# Editing a minibinder against the Marispirochaeta ribonuclease P protein

The target is the ribonuclease P protein component from Marispirochaeta.

Target sequence: MRKSPTSLSRDERLRRRGDITSLFAAGKSVSGGALRLVYRSNGSDTSRLLVTLRRKFGTAVERNRARRLVKEAYRIQKSNIRSGYDIGFVVYQKSMSYTETAEAMLSLLKRAGLYEN

Starting binder sequence: MKKKELKKQLKKFKKEEKELRKEVKEFQRSDDDDDDDDDYEEFIRVILELYEVKRKIKKVKKELKKAQ

The two are predicted to dock like this:
Amino acid sequence: MRKSPTSLSRDERLRRRGDITSLFAAGKSVSGGALRLVYRSNGSDTSRLLVTLRRKFGTAVERNRARRLVKEAYRIQKSNIRSGYDIGFVVYQKSMSYTETAEAMLSLLKRAGLYEN
Amino acid sequence: MKKKELKKQLKKFKKEEKELRKEVKEFQRSDDDDDDDDDYEEFIRVILELYEVKRKIKKVKKELKKAQ
Repeated sequence: MRKSPTSLSRDERLRRRGDITSLFAAGKSVSGGALRLVYRSNGSDTSRLLVTLRRKFGTAVERNRARRLVKEAYRIQKSNIRSGYDIGFVVYQKSMSYTETAEAMLSLLKRAGLYEN
Repeated sequence: MKKKELKKQLKKFKKEEKELRKEVKEFQRSDDDDDDDDDYEEFIRVILELYEVKRKIKKVKKELKKAQ
């Protein structure tokens, strides 16, 4: 394929159903109200991301926008995030700006000890 | 909250959990070659909902013990 279909590579997306289940079953969690972080060491040198939303979050347009904002904020901060973790973000608040999303994400990453500087 | 209301909530959440476990099983039974983005996103949402309702069940059970 001549161009990437996503903003993150395949190795950076948490895709296997067993690994997704393990993250929510055994992962550590921190919450800031608007956004919740779930994370778990994965035993590799590559961190993997998933993004999801609370139950009955809103319309398809609202859901897609929320996912895109979180993925974009993650991608921009990625070089400062620790390797070797499965990382999940759960979006609770609708209609966040990019700046609000990035700030919420950064706060959670620091509280979890996942932010390297 | 009254004991009767807590038991009603518990029954509702246990029913929700049972339905979500069925949904998880349907994904695990599937031999789909590739998860498209919609299937991937749907599985994540179902797992999140399952573990959220499991947390609610644990909380209601704790409150029922207090009400006895």

Every structure and binding effect described here is a computer prediction, not a measurement.

## Variant 1

Q: Which way do Glu41→Phe and Ile47→Leu, both in the binder's second helix, shift predicted affinity?

A: Downward; affinity likely drops. In the starting design, Glu41 forms a salt bridge with the target's Arg67, and Ile47 rests against the target's Thr21 and Phe24. The variant cannot be placed reliably, and this pairing doesn't reveal which edit is responsible. The starting design remains the current lead.

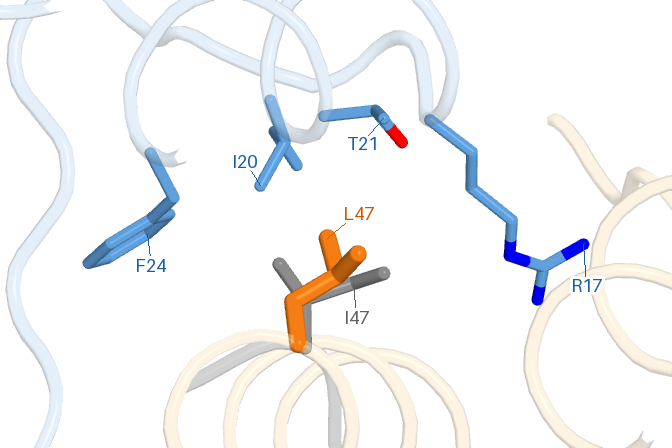
Ile47→Leu near the target's Arg17, Ile20, Thr21 and Phe24, with the old side chain in gray, the new one in orange and target residues in blue. These views use one predicted model apiece and draw its polar contacts as dashes; some don't hold up in repeat predictions, and the text doesn't count them.

## Variant 2

Q: In short, what is the expected effect of Glu41→Asp on binding?

A: It is expected to diminish binding, so the edit is dropped. Aspartate keeps the negative charge but is a carbon shorter, and may struggle to reach the target's Arg67. With no dependable model of the complex, that remains a guess.

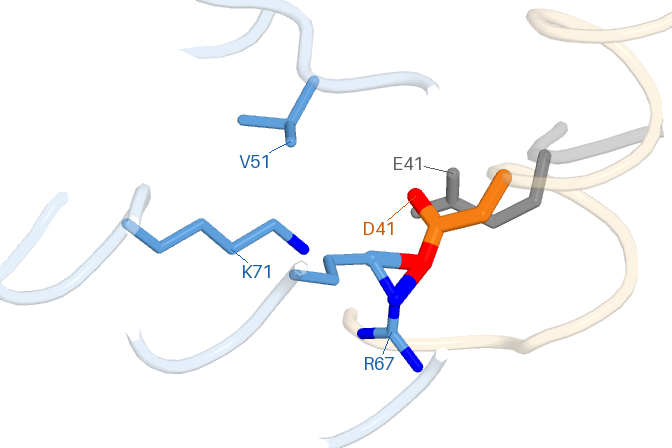
Glu41→Asp beside the target's Val51, Arg67 and Lys71.

## Variant 3

Q: What consequence does Glu16→Gly have for binding?

A: Essentially none is predicted. Glu16, in the binder's first helix, only grazes the target's Arg55, and glycine makes no lasting contact. There seems to be little to lose here, and the current lead stays.

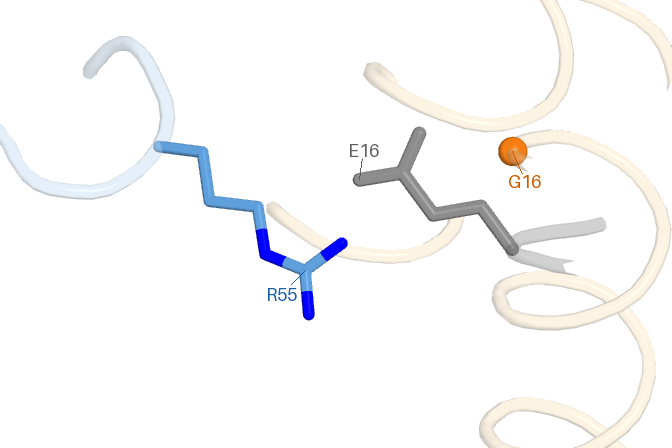
Glu16→Gly with the target's Arg55.

## Variant 4

Q: How would Ile47→Leu alone change the interaction with the target?

A: It is predicted to weaken it, and is not kept. As in variant 1, no convincing bound arrangement emerges. Leucine is as hydrophobic as isoleucine but branches farther from the backbone, so shape may be what matters beside the target's Thr21 and Phe24.

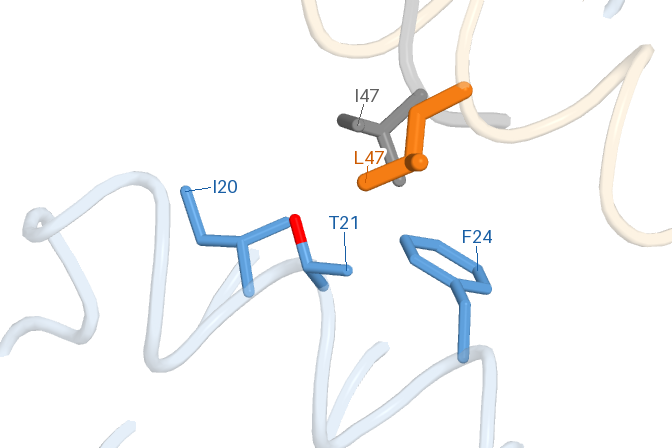
Ile47→Leu next to the target's Ile20, Thr21 and Phe24.

## Variant 5

Q: What do Asp32→Lys and Glu41→Arg do to binding?

A: They enhance predicted binding, and this variant becomes the current lead. Lys32, in the binder's loop, brushes the target's Arg17, where aspartate had no stable contact. Arg41 still lies against the target's Arg67, but like charges replace the salt bridge, which would not obviously help.

Elsewhere, the binder's Gln28 and Tyr51 gain hydrogen bonds to the target's Thr21 and Ser29 respectively, and its Ile47 reaches the target's Ile20. The binder's Phe27 and Tyr51 let go of the target's Arg17 and Ala25. This resettling may explain the gain, though neither edit can be credited alone.

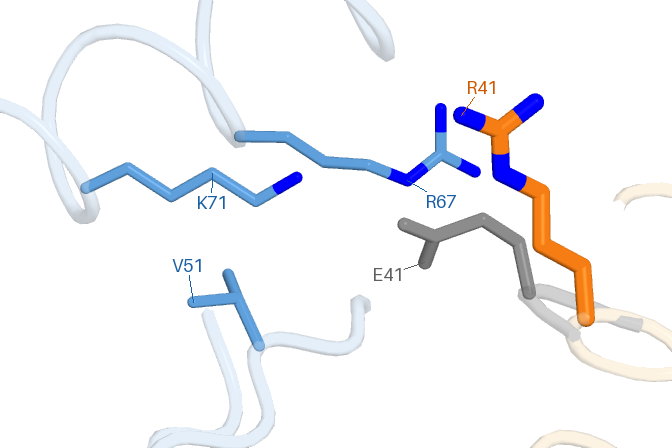
Glu41→Arg with the target's Val51, Arg67 and Lys71.

## Variant 6

Q: In which direction does Glu49→Pro move predicted affinity?

A: Sharply downward, so the current lead stands. Glu49 lies against the target's Arg55 and forms a salt bridge with it. Proline removes the charge and, lacking a backbone NH, probably distorts the second helix, which carries most of the interface. The variant has no trustworthy position on the target.

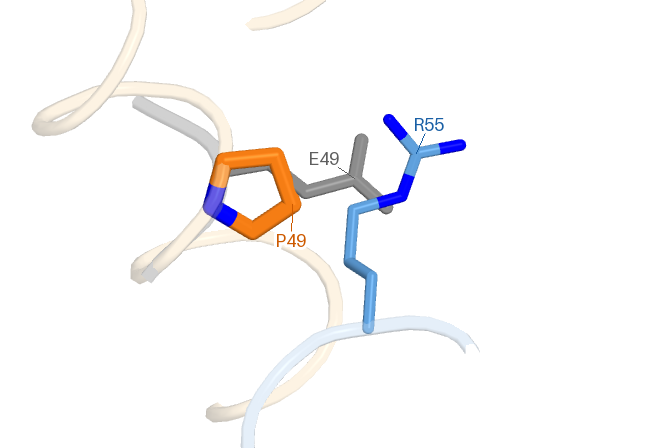
Glu49→Pro near the target's Arg55.

## Variant 7

Q: Briefly, what should we expect from Leu48→Asn?

A: It is expected to enhance binding, and the variant becomes the current lead. Leu48, in the second helix, touches the target's Val90. Asparagine keeps that contact, adds the target's Phe24 and Thr52, and hydrogen-bonds to its Arg36. A compact amide seems to suit this border between hydrophobic and polar surface.

The binder's Ile44 also gains contact with the target's Phe24, while the hydrogen bonds that appeared in variant 5 disappear.

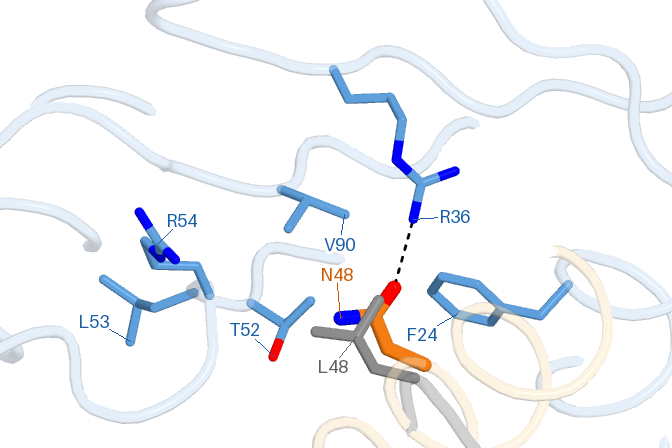
Leu48→Asn among the target's Phe24, Arg36, Thr52, Leu53, Arg54 and Val90.

## Variant 8

Q: What follows for binding from Ile47→Glu together with Arg55→Met?

A: Predicted binding becomes weaker, and neither edit is kept. Glu47 maintains contact with the target's Phe24 and adds a hydrogen bond to its Thr21. Met55 ends a like-charge encounter with the target's Arg36 but finds no partner.

Both changes sound helpful, yet placing a carboxylate against an aromatic ring may cost more in lost hydration than it returns. The binder's Phe27 and Tyr51 also lose touch with the target's Arg17 and Ala25, respectively. The blame can't be divided between the edits.

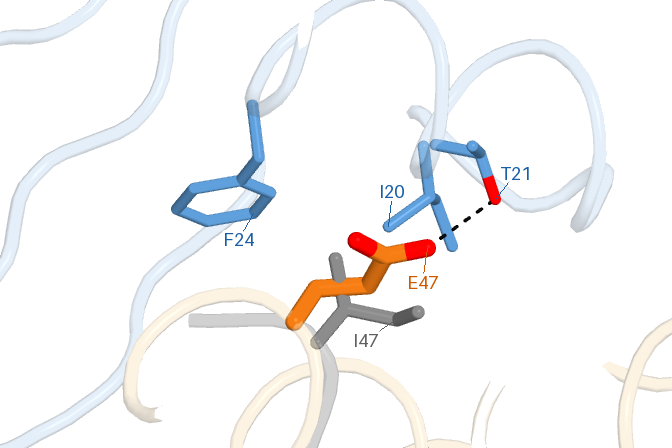
Ile47→Glu facing the target's Ile20, Thr21 and Phe24.

## Variant 9

Q: How would Tyr40→Glu and Ile44→Val alter the interaction?

A: They would likely weaken it, so the current lead is unchanged. Tyr40, at the start of the second helix, hydrogen-bonds to the backbone of the target's Leu14 and leans on its Arg15 and Ile20. Glutamate retains only the Arg15 contact. Val44 still meets the same target residues as isoleucine: Ile20, Phe24, Leu50 and Thr52. Losing the tyrosine looks the likelier cause, though the edits are not separated here.

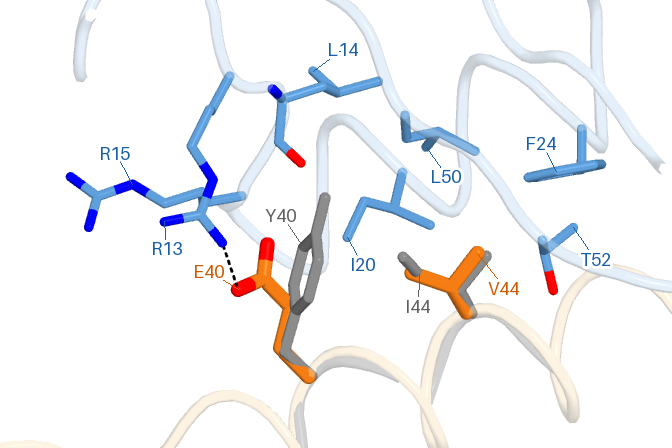
Ile44→Val and Tyr40→Glu with the target's Arg13, Leu14, Arg15, Ile20, Phe24, Leu50 and Thr52.

## Variant 10

Q: What does Asp35→Phe do to the binder's hold on the target?

A: It severely impairs predicted binding and is discarded. Asp35, in the loop, only skims the target's Arg15. Phenylalanine instead settles against the target's Arg17, which the binder's Phe27 no longer touches. An acid may suit this arginine-rich surface better, but the contacts don't account for so large a drop.

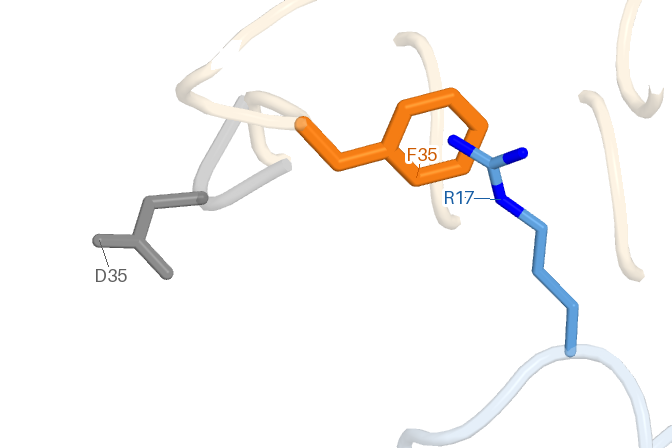
Asp35→Phe near the target's Arg17, with the old binder laid onto the new pose.

## Variant 11

Q: Which way does predicted affinity go with Asp31→Ile and Arg41→Gln?

A: Downward; both edits are left behind. Asp31 has no regular partner, whereas Ile31 lies against the target's Arg17. Gln41 keeps contact with the target's Arg67 and removes the like-charge pairing with Arg67 and Lys71.

However, the binder's Phe27 loses the target's Arg17, and its Asn48 loses the target's Thr52. As in variant 10, a new hydrophobic loop residue may simply be displacing Phe27, though either edit could be responsible.

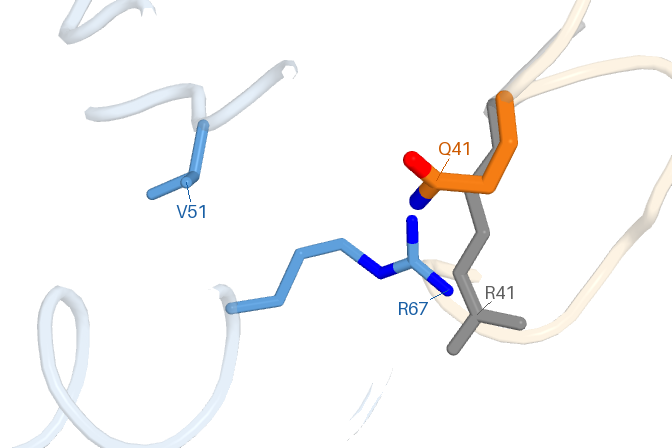
Arg41→Gln beside the target's Val51 and Arg67.

## Variant 12

Q: What is Asn48→Val expected to do?

A: It is expected to diminish binding greatly, so asparagine stays. Valine touches the target's Phe24 but gives up Thr52, Val90 and the hydrogen bond to Arg36. The binder's Ile44 also loses the target's Phe24, and new polar contacts from its Gln28, Asp33 and Asp35 don't compensate. With both leucine and valine faring worse than asparagine, the amide's shape and hydrogen bonding appear to matter.

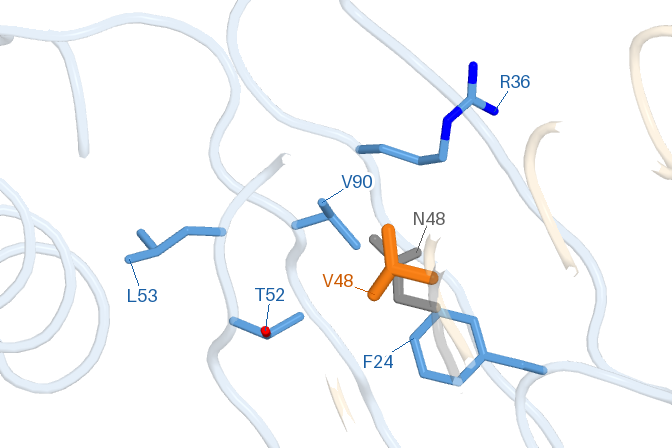
Asn48→Val with the target's Phe24, Arg36, Thr52, Leu53 and Val90.

## Variant 13

Q: What consequence do Ser30→Gln and Ile44→Lys have for binding?

A: Predicted binding becomes much weaker, and the current lead holds. Ser30, in the loop, makes only glancing contact with the target's Arg17, while Ile44 sits in the largely hydrophobic patch of the target's Ile20, Phe24, Leu50 and Thr52. The variant yields no credible complex. Burying a lysine's charge is the probable cause, although that edit is not tested alone.

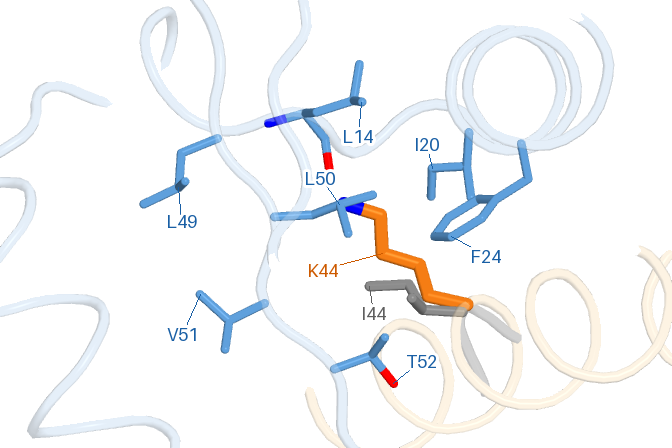
Ile44→Lys, with the variant laid onto the earlier design's pose, among the target's Leu14, Ile20, Phe24, Leu49, Leu50, Val51 and Thr52.

## Variant 14

Q: How would Phe43→Trp change the interaction with the target?

A: It is predicted to strengthen it, making this the current lead. In the second helix, tryptophan meets the target's Arg17 and Ile20 just as phenylalanine does, but its broader ring may cover them better and offer a stronger cation–π interaction with the arginine.

The loop shifts too: the binder's Ser30 and Lys32 form backbone hydrogen bonds with the target's Arg17, and its Asp35 forms a salt bridge with the target's Lys71. In exchange, the binder's Phe27 leaves the target's Arg17, and Tyr40 gives up the target's Leu14 and Ile20.

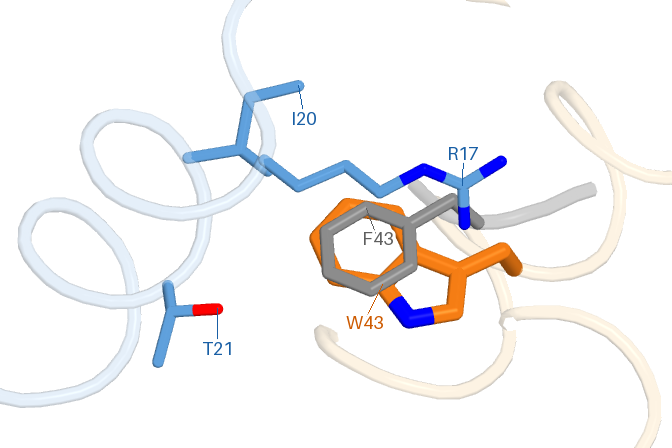
Phe43→Trp against the target's Arg17, Ile20 and Thr21.

## Variant 15

Q: What do Arg45→Thr and Ile47→Thr do to binding?

A: They enhance predicted binding, and both pass into the current lead. Arg45, in the second helix, lies against the target's Arg54 and close to the like charge of its Arg55. Thr45 removes that repulsion, touches the same Arg55 and hydrogen-bonds to the target's Thr52. Thr47 keeps contact with the target's Phe24, perhaps because it branches near the backbone as isoleucine does.

The binder's Ile44 regains the target's Phe24, while its Glu49 loses a hydrogen bond to the backbone of the target's Arg55. Neither threonine is tried alone, so the credit belongs to the pair.

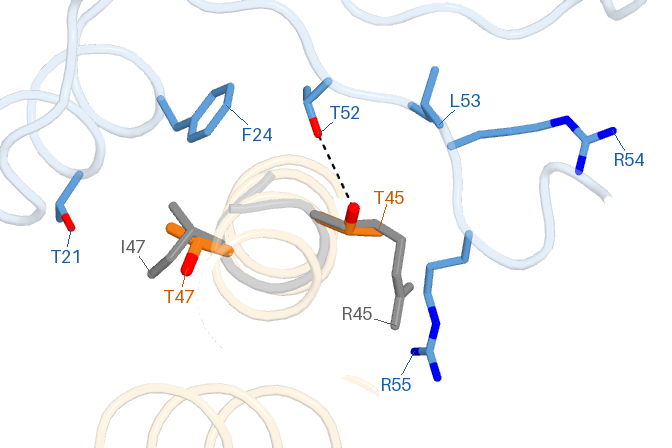
Arg45→Thr and Ile47→Thr with the target's Thr21, Phe24, Thr52, Leu53, Arg54 and Arg55.

## Variant 16

Q: In which direction do Lys32→Gln and Glu52→Ile shift predicted affinity?

A: Neither; it stays about the same, as does the current lead. Gln32 preserves the backbone hydrogen bond with the target's Arg17, which needs no particular side chain. Ile52, in the second helix, loses glutamate's salt bridge with the target's Arg36 but still rests against it. That charge pair may contribute little.

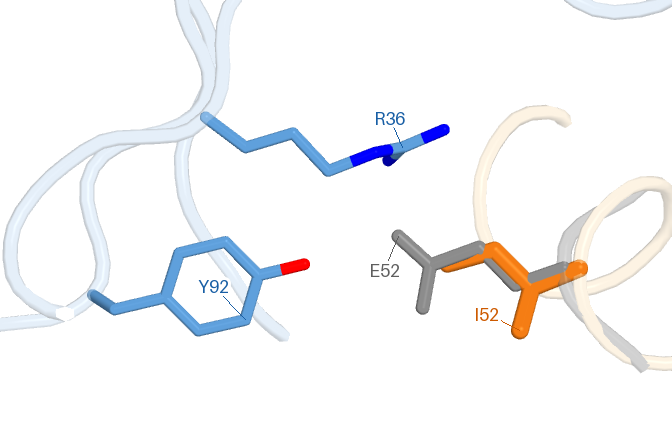
Glu52→Ile near the target's Arg36 and Tyr92.

## Variant 17

Q: What is the short answer for Asp33→Lys with Thr45→Ile?

A: They are expected to have little effect, and are not carried forward. In the loop, Lys33 gives up aspartate's salt bridge with the target's Arg17. Ile45 trades the hydrogen bond to the target's Thr52 for contact with its Leu53, while staying against its Arg55. Either the changes offset each other or neither polar contact is essential.

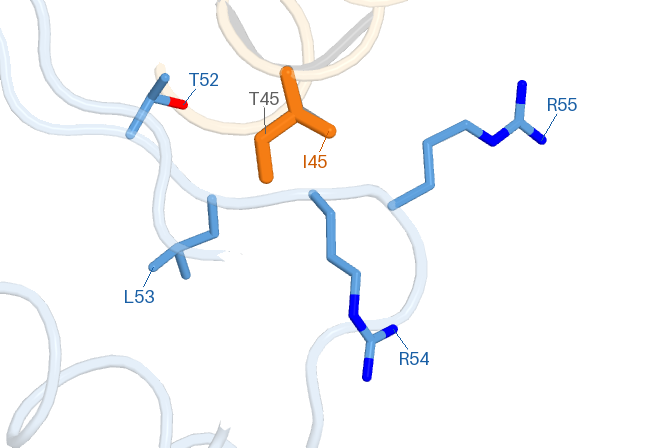
Thr45→Ile alongside the target's Thr52, Leu53, Arg54 and Arg55.

## Variant 18

Q: What happens to binding with Glu23→Lys and Arg55→Phe?

A: Predicted binding is roughly unchanged, so the current lead remains. Glu23, in the first helix, has a salt bridge with the target's Arg55, which lysine merely brushes. The binder's own Arg55 hydrogen-bonds to the backbone of the target's Phe24, and phenylalanine finds no steady replacement.

New hydrogen bonds from the binder's Thr45 and Glu49 to the backbone of the target's Leu53 and Arg55 may make up the difference, even as Thr47 loses the target's Phe24.

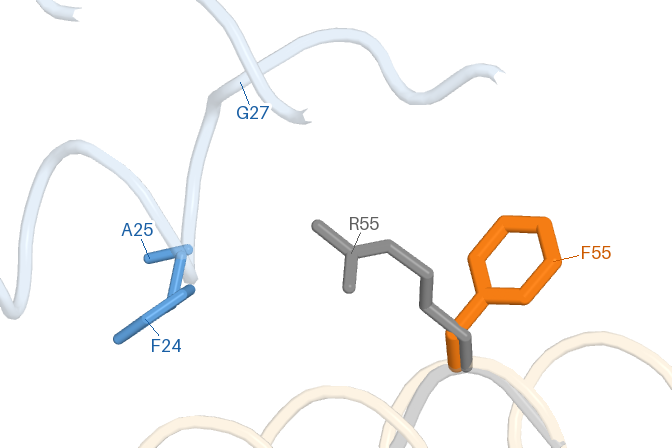
The binder's Arg55→Phe near the target's Phe24, Ala25 and Gly27.

## Variant 19

Q: How would Ile44→Val alone affect the interaction?

A: It likely wouldn't change predicted binding, and isoleucine is retained. Valine is a carbon smaller but still reaches the target's Ile20, Phe24, Leu50 and Thr52. This supports Tyr40→Glu as the culprit in variant 9, though the binder has changed since then.

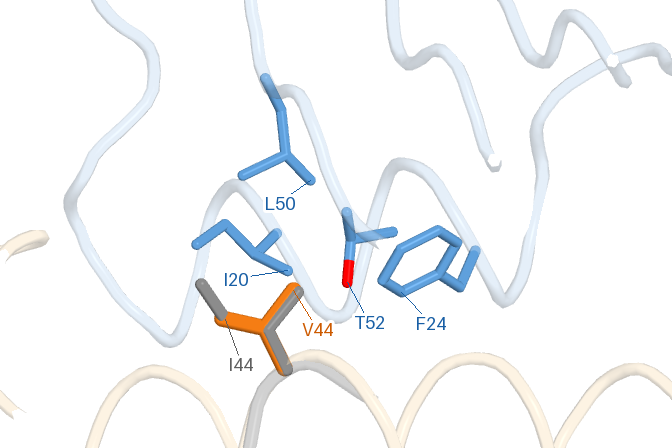
Ile44→Val amid the target's Ile20, Phe24, Leu50 and Thr52.

## What this target wants from a binder

The best design overall is variant 15, which carries Asp32→Lys, Glu41→Arg, Phe43→Trp, Arg45→Thr, Ile47→Thr and Leu48→Asn. It is predicted to bind far better than the starting design, and its interface is modelled with confidence.

Final binder sequence: MKKKELKKQLKKFKKEEKELRKEVKEFQRSDKDDDDDDDYREWITVTNELYEVKRKIKKVKKELKKAQ

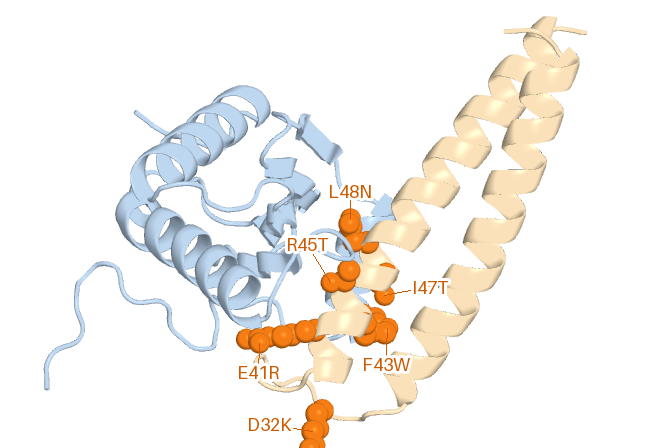
The whole final complex, with the target in pale blue, the binder in pale orange and side chains that differ from the start as orange spheres.

The predictions favor an intact second helix with a branched hydrophobic residue, isoleucine or valine, at binder position 44, facing the target's Ile20, Phe24, Leu50 and Thr52. They favor tryptophan at 43, against the target's Arg17 and Ile20, and asparagine at 48, between its Phe24 and Arg36. Tyr40 appears worth keeping, and Tyr51 covers the target's Thr21, Phe24 and Ala25.

Evidence from paired edits is less certain. It points to an uncharged threonine or isoleucine at 45, and to the same two residues at 47, which suggests branching near the backbone matters there. Arginine at 41 does well alongside Lys32 despite facing the target's Arg67, so charge matching alone is a poor guide. Position 16 and the salt bridges from 23, 33 and 52 seem more forgiving.

The predictions argue against proline at 49, valine at 48, leucine at 47, aspartate at 41 and phenylalanine at 35. More tentatively, they also disfavor charged side chains at 40, 44 and 47, and a hydrophobic one at loop position 31.